The target is the substrate-binding protein of a LysR family transcriptional regulator from Actinacidiphila alni.

Target sequence: MDRAHVVPAVAGGDVDLGLVDGAVAPTDPLPLPEATGLSPLGAGEEPLAVLLPPGHPLTGGARLGDLSEALWLDAPAAAVPLDDLRAAVGGGFPSAVRYTGGDARVLHELVRAGHGLALLPASAAGPGALPLTAPRLVHRVEIVRPPSPTPAAALFAELLGAPGDR

Starting binder, a 67-residue miniprotein: SVDPRRMRESLRRPGRFYVRILGPDGRVVLDLLVIRPPGTRARLIRVSGEADALADAARVVMRVHNQ

Backbone model:
Amino acid sequence: MDRAHVVPAVAGGDVDLGLVDGAVAPTDPLPLPEATGLSPLGAGEEPLAVLLPPGHPLTGGARLGDLSEALWLDAPAAAVPLDDLRAAVGGGFPSAVRYTGGDARVLHELVRAGHGLALLPASAAGPGALPLTAPRLVHRVEIVRPPSPTPAAALFAELLGAPGDR
Amino acid sequence: SVDPRRMRESLRRPGRFYVRILGPDGRVVLDLLVIRPPGTRARLIRVSGEADALADAARVVMRVHNQ
Repeated sequence: MDRAHVVPAVAGGDVDLGLVDGAVAPTDPLPLPEATGLSPLGAGEEPLAVLLPPGHPLTGGARLGDLSEALWLDAPAAAVPLDDLRAAVGGGFPSAVRYTGGDARVLHELVRAGHGLALLPASAAGPGALPLTAPRLVHRVEIVRPPSPTPAAALFAELLGAPGDR
Repeated sequence: SVDPRRMRESLRRPGRFYVRILGPDGRVVLDLLVIRPPGTRARLIRVSGEADALADAARVVMRVHNQ
């Protein structure tokens, strides 16, 4: 159900482009299994932040390794999937609540109510979040292109991609 | 002008929706159908339009429409 499902849809021609995201080391490409023949294009990186409930004692910055035994929300459509955190730290990140929707306000309310922490792009995290300081990860967005995109798809990919493409 | 960061944020909307990119004369240049499969942040995008009609991408306007 993750970004890997984009690959067959683009490769098979069912859609013209895919848009994927995840948490990776700075400048690393997103892992896209079986993406042979596709042409991923970087479309931005930004810092990550951990969303905390009110009154949480942690301040300054968040280290994922220190939070690996805390309770986390399993919210793959609204937050960074917990498997990205587990891959980066080597396990942990237990959850009791799964939220399958993509509504950021619902996610924030679940965190505020104490149902678990969440990792978000910093632009989406709001004033109660702490910047992620370890490990060194960024939120990365990529455009998944077929080997010969249509002129319309190529133009849109350029509009979405790096600022110097224009 | 269109900010790529704001464009990416607009594509994060839940569900299924249309986006139109307008050229300087107000005519539609690109028409997008954006689809978010359940349980993922990924987006699938169908694109149609006249890509060579744009003289300068910095002068385009993006509109988001309900399904």

Every structure, contact and ranking described here is computed, and nothing has been measured at the bench.

### Round 1: T40K + R41N

What happens when two neighboring loop residues of the binder change together? Thr40 packs on the target's Met1. Arg41 packs on target Asp21 and Ala77, forms a salt bridge with Asp21, and hydrogen-bonds to the backbone of Ala78.

The pair ranks lower than the starting design, which remains the working design. Lys40 now reaches target Asp2 and His5, but Asn41 keeps only a hydrogen bond to the backbone of Asp21. Asparagine is shorter and uncharged, so the lost salt bridge and Ala77 contact probably outweigh what Lys40 gains.

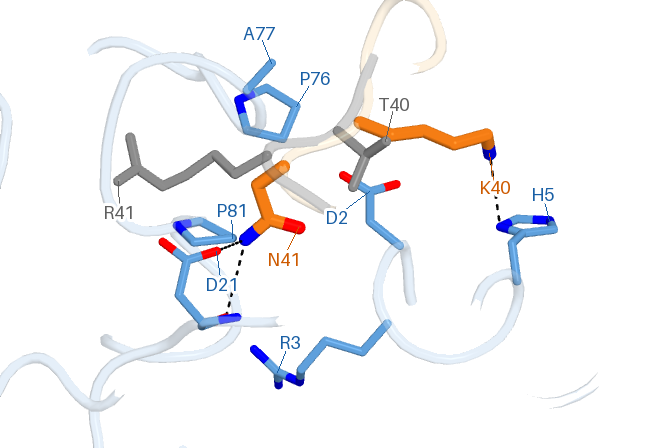
T40K + R41N in close-up, with the old side chains in gray, the new ones in orange and target residues including Asp2, His5, Asp21 and Ala77 in blue. Throughout, dashed lines are the polar contacts of just the one model drawn; the text goes by what most predictions agree on, which may be fewer bonds.

### Round 2: R5N + T40V

Can the binder do without a charge on its first helix and a hydroxyl in its loop? Arg5 makes only slight contact with target Ser123, while Thr40 packs on target Met1.

This version is far inferior by the score, and the working design stays as it is. The model no longer settles on a trustworthy placement for the binder, so there are no new contacts to interpret. The old ones, both modest, don't explain so large a drop.

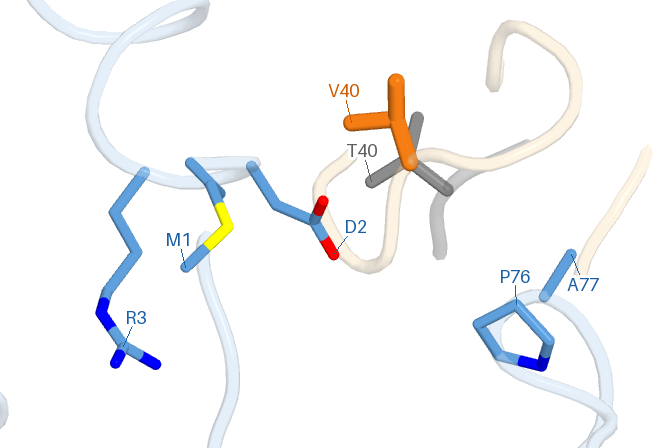
T40V in close-up, with target residues Met1, Asp2, Arg3, Pro76 and Ala77.

### Round 3: R8M + T40V

Does a greasy side chain serve better than a charged one at position 8? Arg8, on the binder's first helix, packs on target Ala43, Val141 and Leu160 and hydrogen-bonds to the backbone of Ala43. T40V returns as its partner, again replacing a threonine that touches target Met1.

The combination is predicted to impair binding severely, and it is not carried forward. Met8 packs on target Leu19 and Val141, and Val40 on Asp2. Methionine's side chain can't replace arginine's hydrogen bond, which may be part of the cost, but T40V could share the blame.

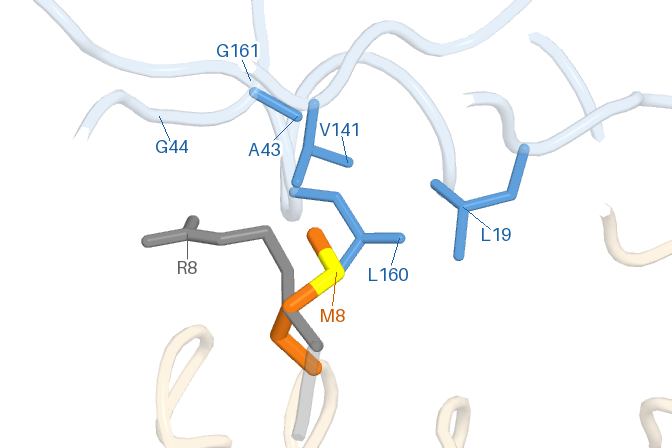
R8M in close-up, with target residues Leu19, Ala43, Val141 and Leu160 among those drawn.

### Round 4: R43L

What does the middle of a binder strand want opposite a target leucine? Arg43 pairs backbone to backbone with target Leu19 and also packs on it.

R43L ranks higher and becomes the working design. Leu43 keeps both the pairing and the packing. Nearby, the binder's Ile45 and Val47 now reach target Phe156, although Leu11 loses Leu19 and Leu160. As the only mutation here, R43L earns the credit: a greasy side chain probably suits Leu19 better than a charged one.

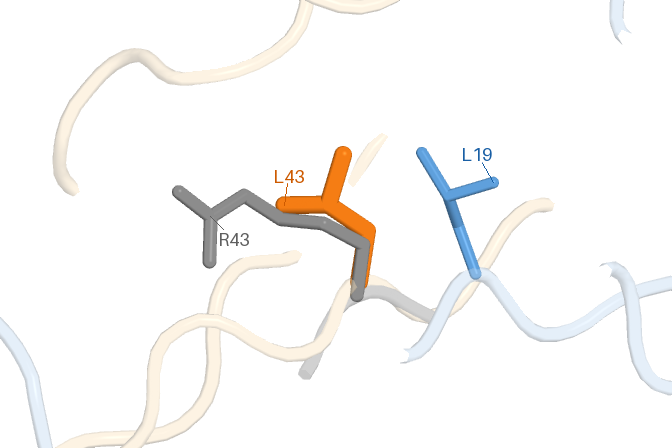
R43L in close-up beside target Leu19.

### Round 5: T40S + H65F

Can an idle position near the end of the binder's second helix be put to work? His65 has no steady contact with the target. In the loop, Thr40 now packs on target Asp2.

The double mutant is superior by the score and becomes the working design. Ser40 still packs on Asp2, while Phe65 packs on target Leu19, Val20, Asp21 and Val141. The whole pose shifts: the second helix gains contacts with Phe156 and Leu159 as the first helix loses some. A large aromatic ring plausibly suits this mostly greasy patch, though the two mutations aren't tested apart.

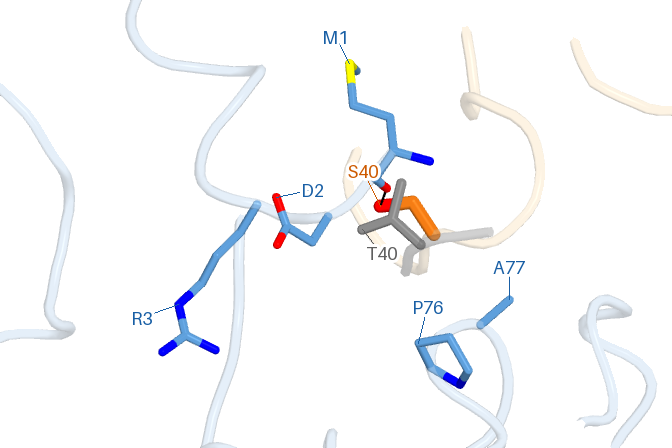
T40S in close-up, with target residues Met1, Asp2, Arg3, Pro76 and Ala77.

### Round 6: V47R + R59D

How much does the strand's Val47 matter? Its backbone hydrogen-bonds to target Asp16, and its side chain packs on Phe156. Arg59, on the second helix, packs on target Arg166.

The pair ranks far lower, so the working design is unchanged. Arg47 keeps the backbone hydrogen bond but loses Phe156, and Asp59 touches nothing steadily. A long, charged side chain is likely a poor match for greasy surroundings, though R59D may add to the damage.

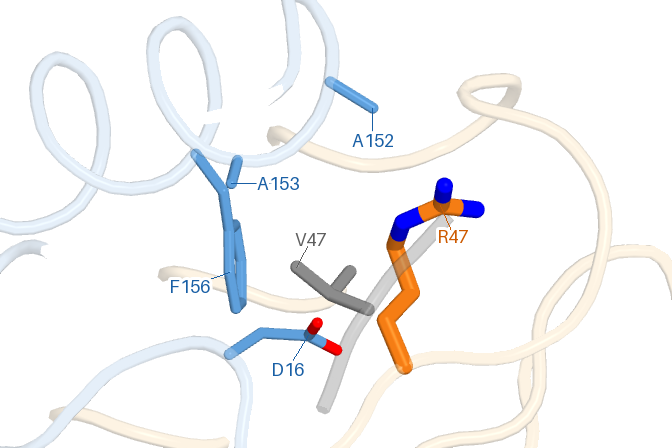
V47R in close-up, with target residues Asp16, Ala152, Ala153 and Phe156.

### Round 7: R41K

Is it arginine itself that matters at position 41, or its positive charge? In the working design, Arg41 packs on target Asp21 and Ala77 and forms a salt bridge with Asp21.

The swap ranks about level, and the working design keeps its arginine. Lys41 makes the same contacts, salt bridge included. Either positive side chain seems able to answer Asp21's negative charge.

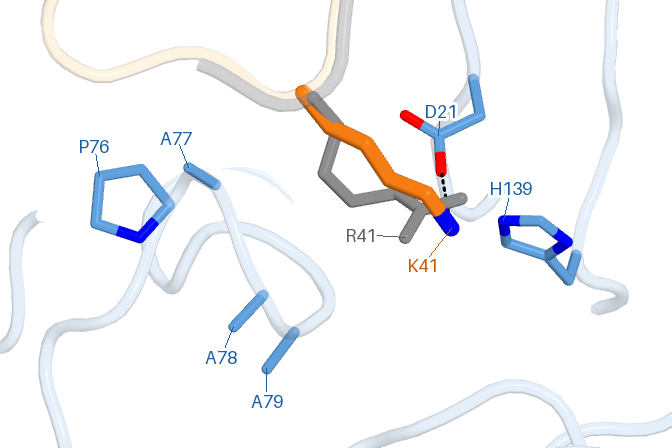
R41K in close-up, with target residues Asp21, Ala77 and His139 among those drawn.

### Round 8: V28P + L54A

What if a large greasy residue on the second helix is trimmed? Leu54 packs on target Ala152, Leu155 and Phe156. Val28, in a loop, has no steady target contact.

This pair is predicted to impair binding badly, and the working design stands. Ala54 retains only Phe156. Other binder residues pick up scattered contacts, with Ala51 reaching Leu155, for example. The smaller side chain probably leaves too little greasy contact, but proline in the loop may also do harm.

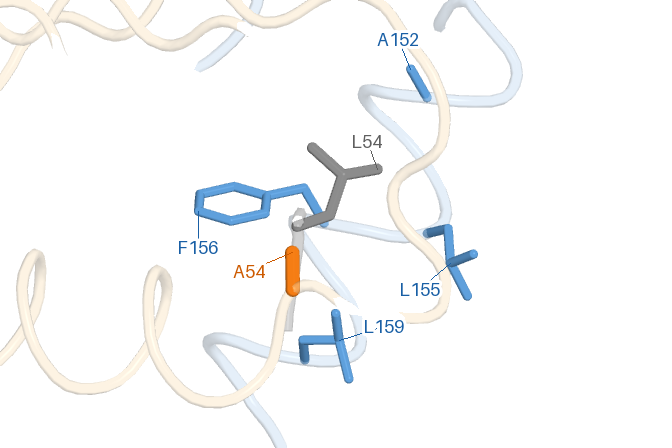
L54A in close-up, with target residues Ala152, Leu155, Phe156 and Leu159.

### Round 9: R41T + L43M

Can position 41 give up its charge if it stays polar? Arg41 has its salt bridge with target Asp21 and its packing on Ala77. Leu43 pairs with and packs on target Leu19.

The result is a near tie, and the mutations are not adopted. Thr41 hydrogen-bonds to Asp21 and still packs on Ala77, while Met43 keeps both of Leu43's contacts. Both replacements preserve much of the original character, which may be why so little changes.

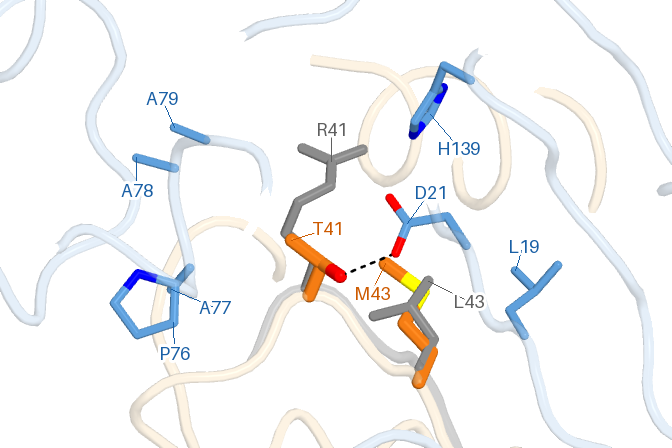
R41T + L43M in close-up, with target residues Leu19, Asp21 and Ala77 among those drawn.

### Round 10: V47S + A57Q

Does Val47 tolerate a small polar replacement? It has its backbone hydrogen bond to target Asp16 and its packing on Phe156. Ala57, on the second helix, also packs on Phe156.

The double mutant is far inferior by the score and is dropped. The binder takes up a different pose, in which Ser47 only grazes target Ala152 and Gln57 has no steady contact. Polar side chains probably give up greasy contact with Phe156, but the two effects can't be separated.

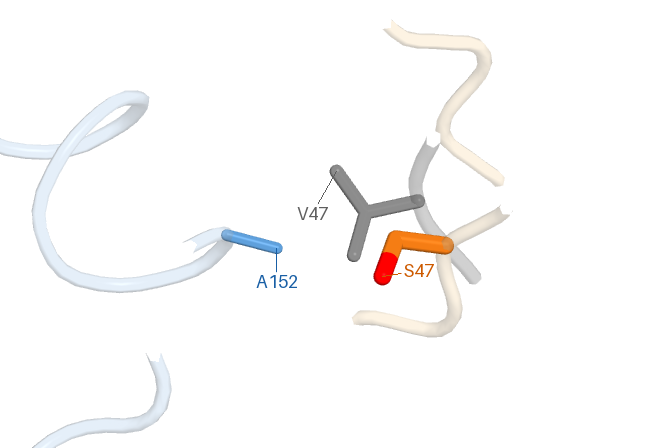
V47S near target Ala152, with the old binder laid onto the new pose.

### Round 11: R41K + A58F

Is there room for a big ring at position 58? The second helix's Ala58 packs on target Phe156, Leu159 and Leu160. Arg41 holds Asp21 and Ala77.

The pair ranks lower, leaving the working design in place. Lys41 again copies arginine's contacts, and R41K alone ranks level, so suspicion falls on A58F. Phe58 keeps Phe156 and Leu160 but loses Leu159, and its helix neighbors Leu54, Ala55 and Val61 each lose a contact. The ring is probably too bulky for this close-packed spot.

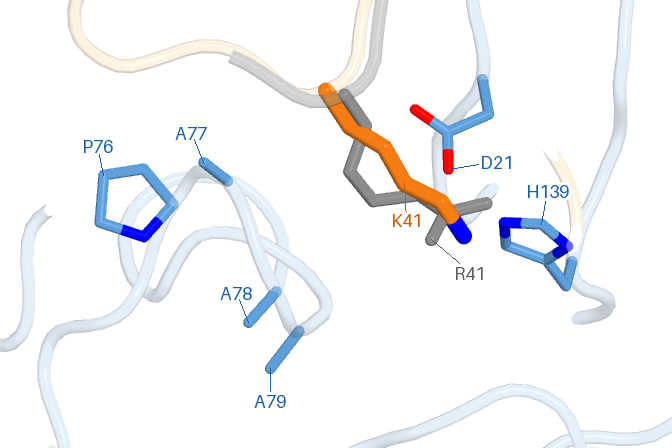
R41K in close-up, with target residues Asp21, Pro76, Ala77 and His139 among those drawn.

### Round 12: R41W + R59D

Could a broad aromatic side chain replace Arg41? The arginine packs on target Asp21 and Ala77 and has its salt bridge with Asp21. Arg59 packs on target Arg166.

This version is predicted to impair binding, and it goes no further. Trp41 still packs on Asp21 and Ala77 and adds a hydrogen bond to Ala77's backbone, while Asp59 loses its contact. The contacts don't show which mutation is responsible: the salt bridge is gone, but R41T also lacks it and ranks level in its own pair.

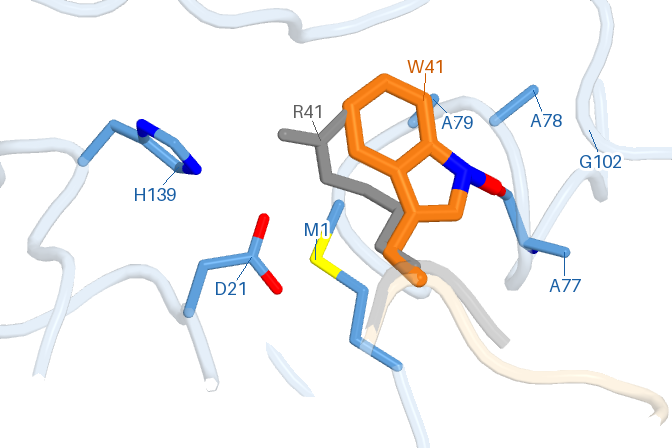
R41W in close-up, with target residues Met1, Asp21, Ala77 and Gly102 among those drawn.

### Round 13: V61L + F65Q

Does the second helix need its aromatic ring at position 65? Phe65 packs on target Leu19, Val20, Asp21 and Val141, and Val61 packs on Leu160.

The score barely separates this pair from the working design, which is retained. Gln65 keeps only Leu19, whereas Leu61 holds Leu160 and adds Phe156. The larger greasy residue at 61 may make up for what is lost at 65.

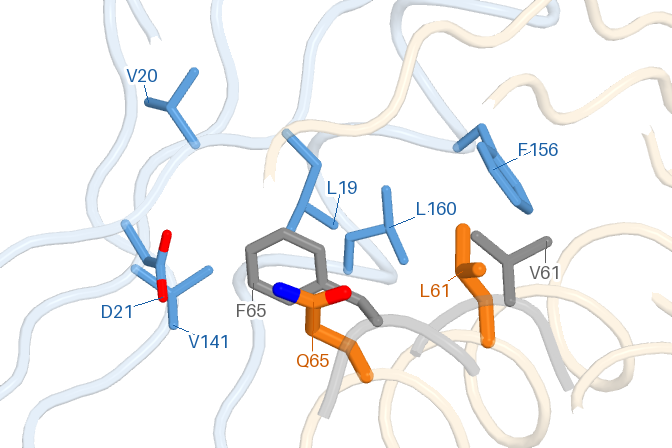
V61L + F65Q in close-up, with target residues Leu19, Val141, Phe156 and Leu160 among those drawn.

### Round 14: R41Y + A55L

Does tyrosine, aromatic but with a hydroxyl, suit position 41? Arg41 again starts with target Asp21 and Ala77. Ala55, on the second helix, packs on target Leu159.

The pair ranks lower and is left behind. Tyr41 packs on target Met1 instead, losing both Asp21 and Ala77, while Leu55 stays on Leu159. Without a positive charge, tyrosine probably has less to hold it near Asp21.

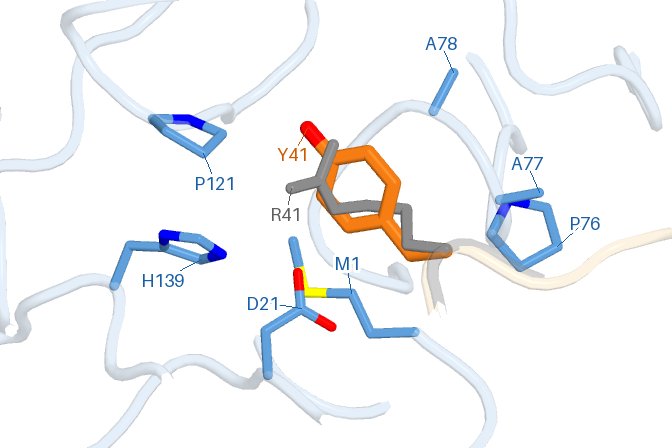
R41Y in close-up, with target residues Met1, Asp21, Ala77 and Pro121 among those drawn.

### Round 15: G39E + N66L

Can a bare loop position gain a useful side chain? Gly39 lies lightly against target Met1, Pro76, Ala77 and Thr100. Asn66, near the binder's end, has no steady contact.

The double mutant is predicted to improve binding and becomes the working design. Glu39 forms a salt bridge with target Arg98 and packs on Thr100. Leu66 makes only faint contact with Ala124, His139, Val141 and Arg166. The new pairing of opposite charges is the likelier source of the gain, though G39E isn't tested alone.

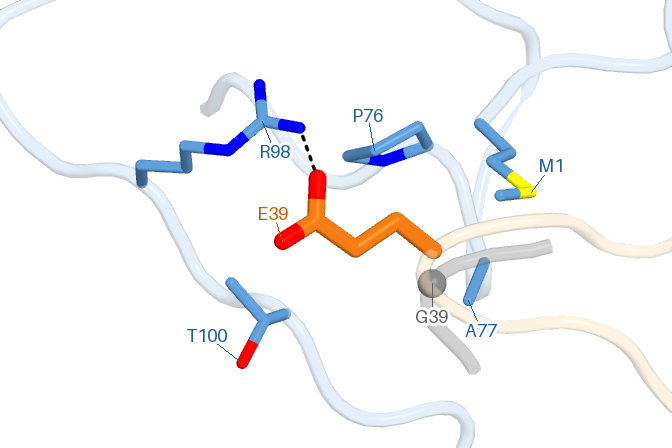
G39E in close-up, with target residues Met1, Pro76, Ala77, Arg98 and Thr100.

### Round 16: R12G + R63L

What does Arg12 contribute from its loop? It pairs backbone to backbone with target Gly102 and forms a salt bridge with Asp103, despite sitting close to the like-charged Arg105. Arg63, on the second helix, has no steady contact.

The pair is inferior by the score, so the working design holds. Gly12 loses every steady contact, and Leu63 gains none. Glycine has no side chain to answer Asp103's charge, which probably accounts for at least part of the drop.

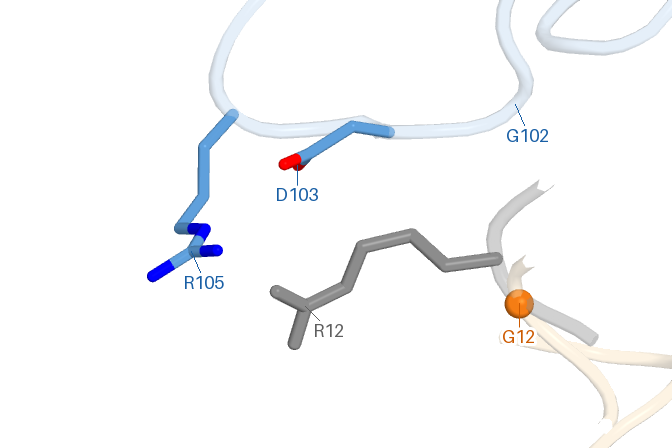
R12G in close-up, with target residues Gly102, Asp103 and Arg105.

### Round 17: I45M + A57W

Can longer side chains find more to hold around Phe156? Ile45 pairs backbone to backbone with target Asp16 and Leu17 and packs on Phe156. Ala57 packs on Phe156 too.

The outcome is roughly even, and the working design is kept. Met45 preserves the pairing and packs on Leu17, Gly18, Phe156 and Leu160, but Trp57 only brushes Phe156. Gains at 45 may be offset by a poorer fit at 57.

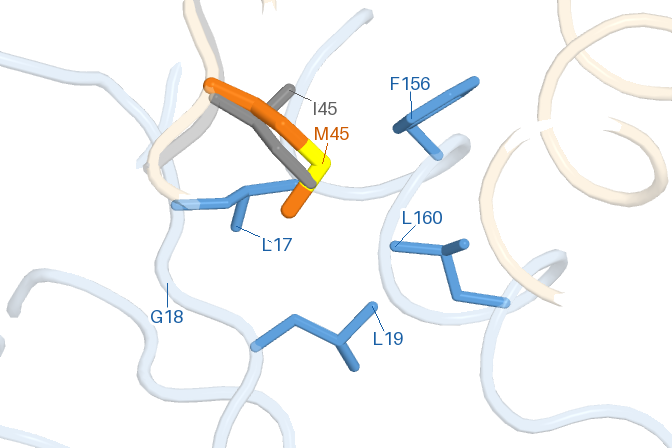
I45M in close-up, with target residues Leu17, Gly18, Leu19, Phe156 and Leu160.

### Round 18: A55L

Does a larger greasy residue at position 55 help by itself? Ala55 packs on target Leu159.

A55L makes no real difference to the ranking and is not adopted. Leu55 packs on the same single residue, so its extra bulk apparently finds nothing new to hold.

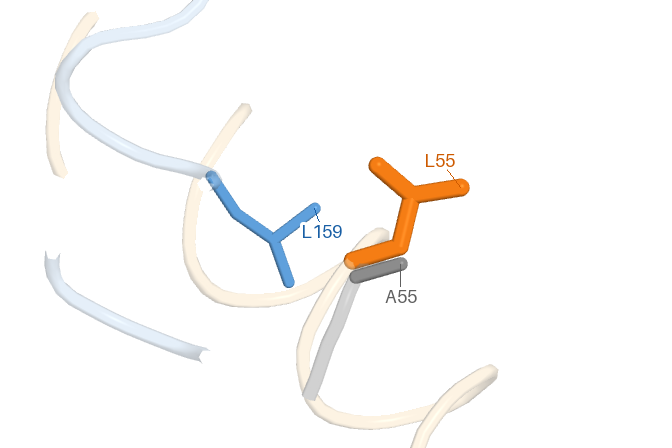
A55L in close-up beside target Leu159.

### The design that stands

The best design overall is the one from round 15, carrying G39E, T40S, R43L, H65F and N66L. It ranks far higher than the start, and its predicted interface is confident.

Final binder: SVDPRRMRESLRRPGRFYVRILGPDGRVVLDLLVIRPPESRALLIRVSGEADALADAARVVMRVFLQ

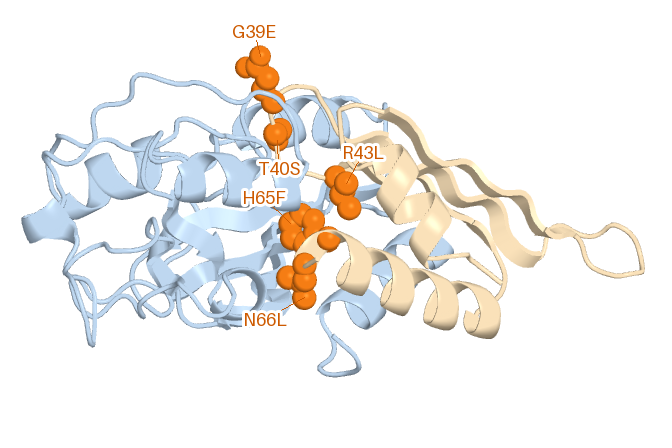
The whole final complex, with the target in pale blue, the binder in pale orange and the side chains that differ from the start as orange spheres.

### What this target wants from a binder

The predictions favor a greasy core ringed by matched charges. On the binder's strand, position 43 wants leucine or something similar against target Leu19; R43L is the clearest single gain. Position 47 favors valine near Phe156, as both polar replacements fall far behind, though each has a partner. Position 45 accepts isoleucine or perhaps methionine.

On the second helix, Leu54 appears worth keeping large, and Ala58 small. Leucine at 55 adds nothing. Phe65 arrives with a gain, yet glutamine can stand in when Val61 becomes leucine, so the ring is useful rather than proven essential.

Around the edge, charge should answer charge: Arg12 to target Asp103, Glu39 to Arg98, and Arg41 or Lys41 to Asp21. Threonine may also serve at 41, but asparagine, tryptophan and tyrosine all appear in lower-ranking pairs. Tyrosine is the most suspect, since its partner A55L is neutral alone. Valine at 40 is best avoided, with some doubt, because both pairs containing it fall far behind.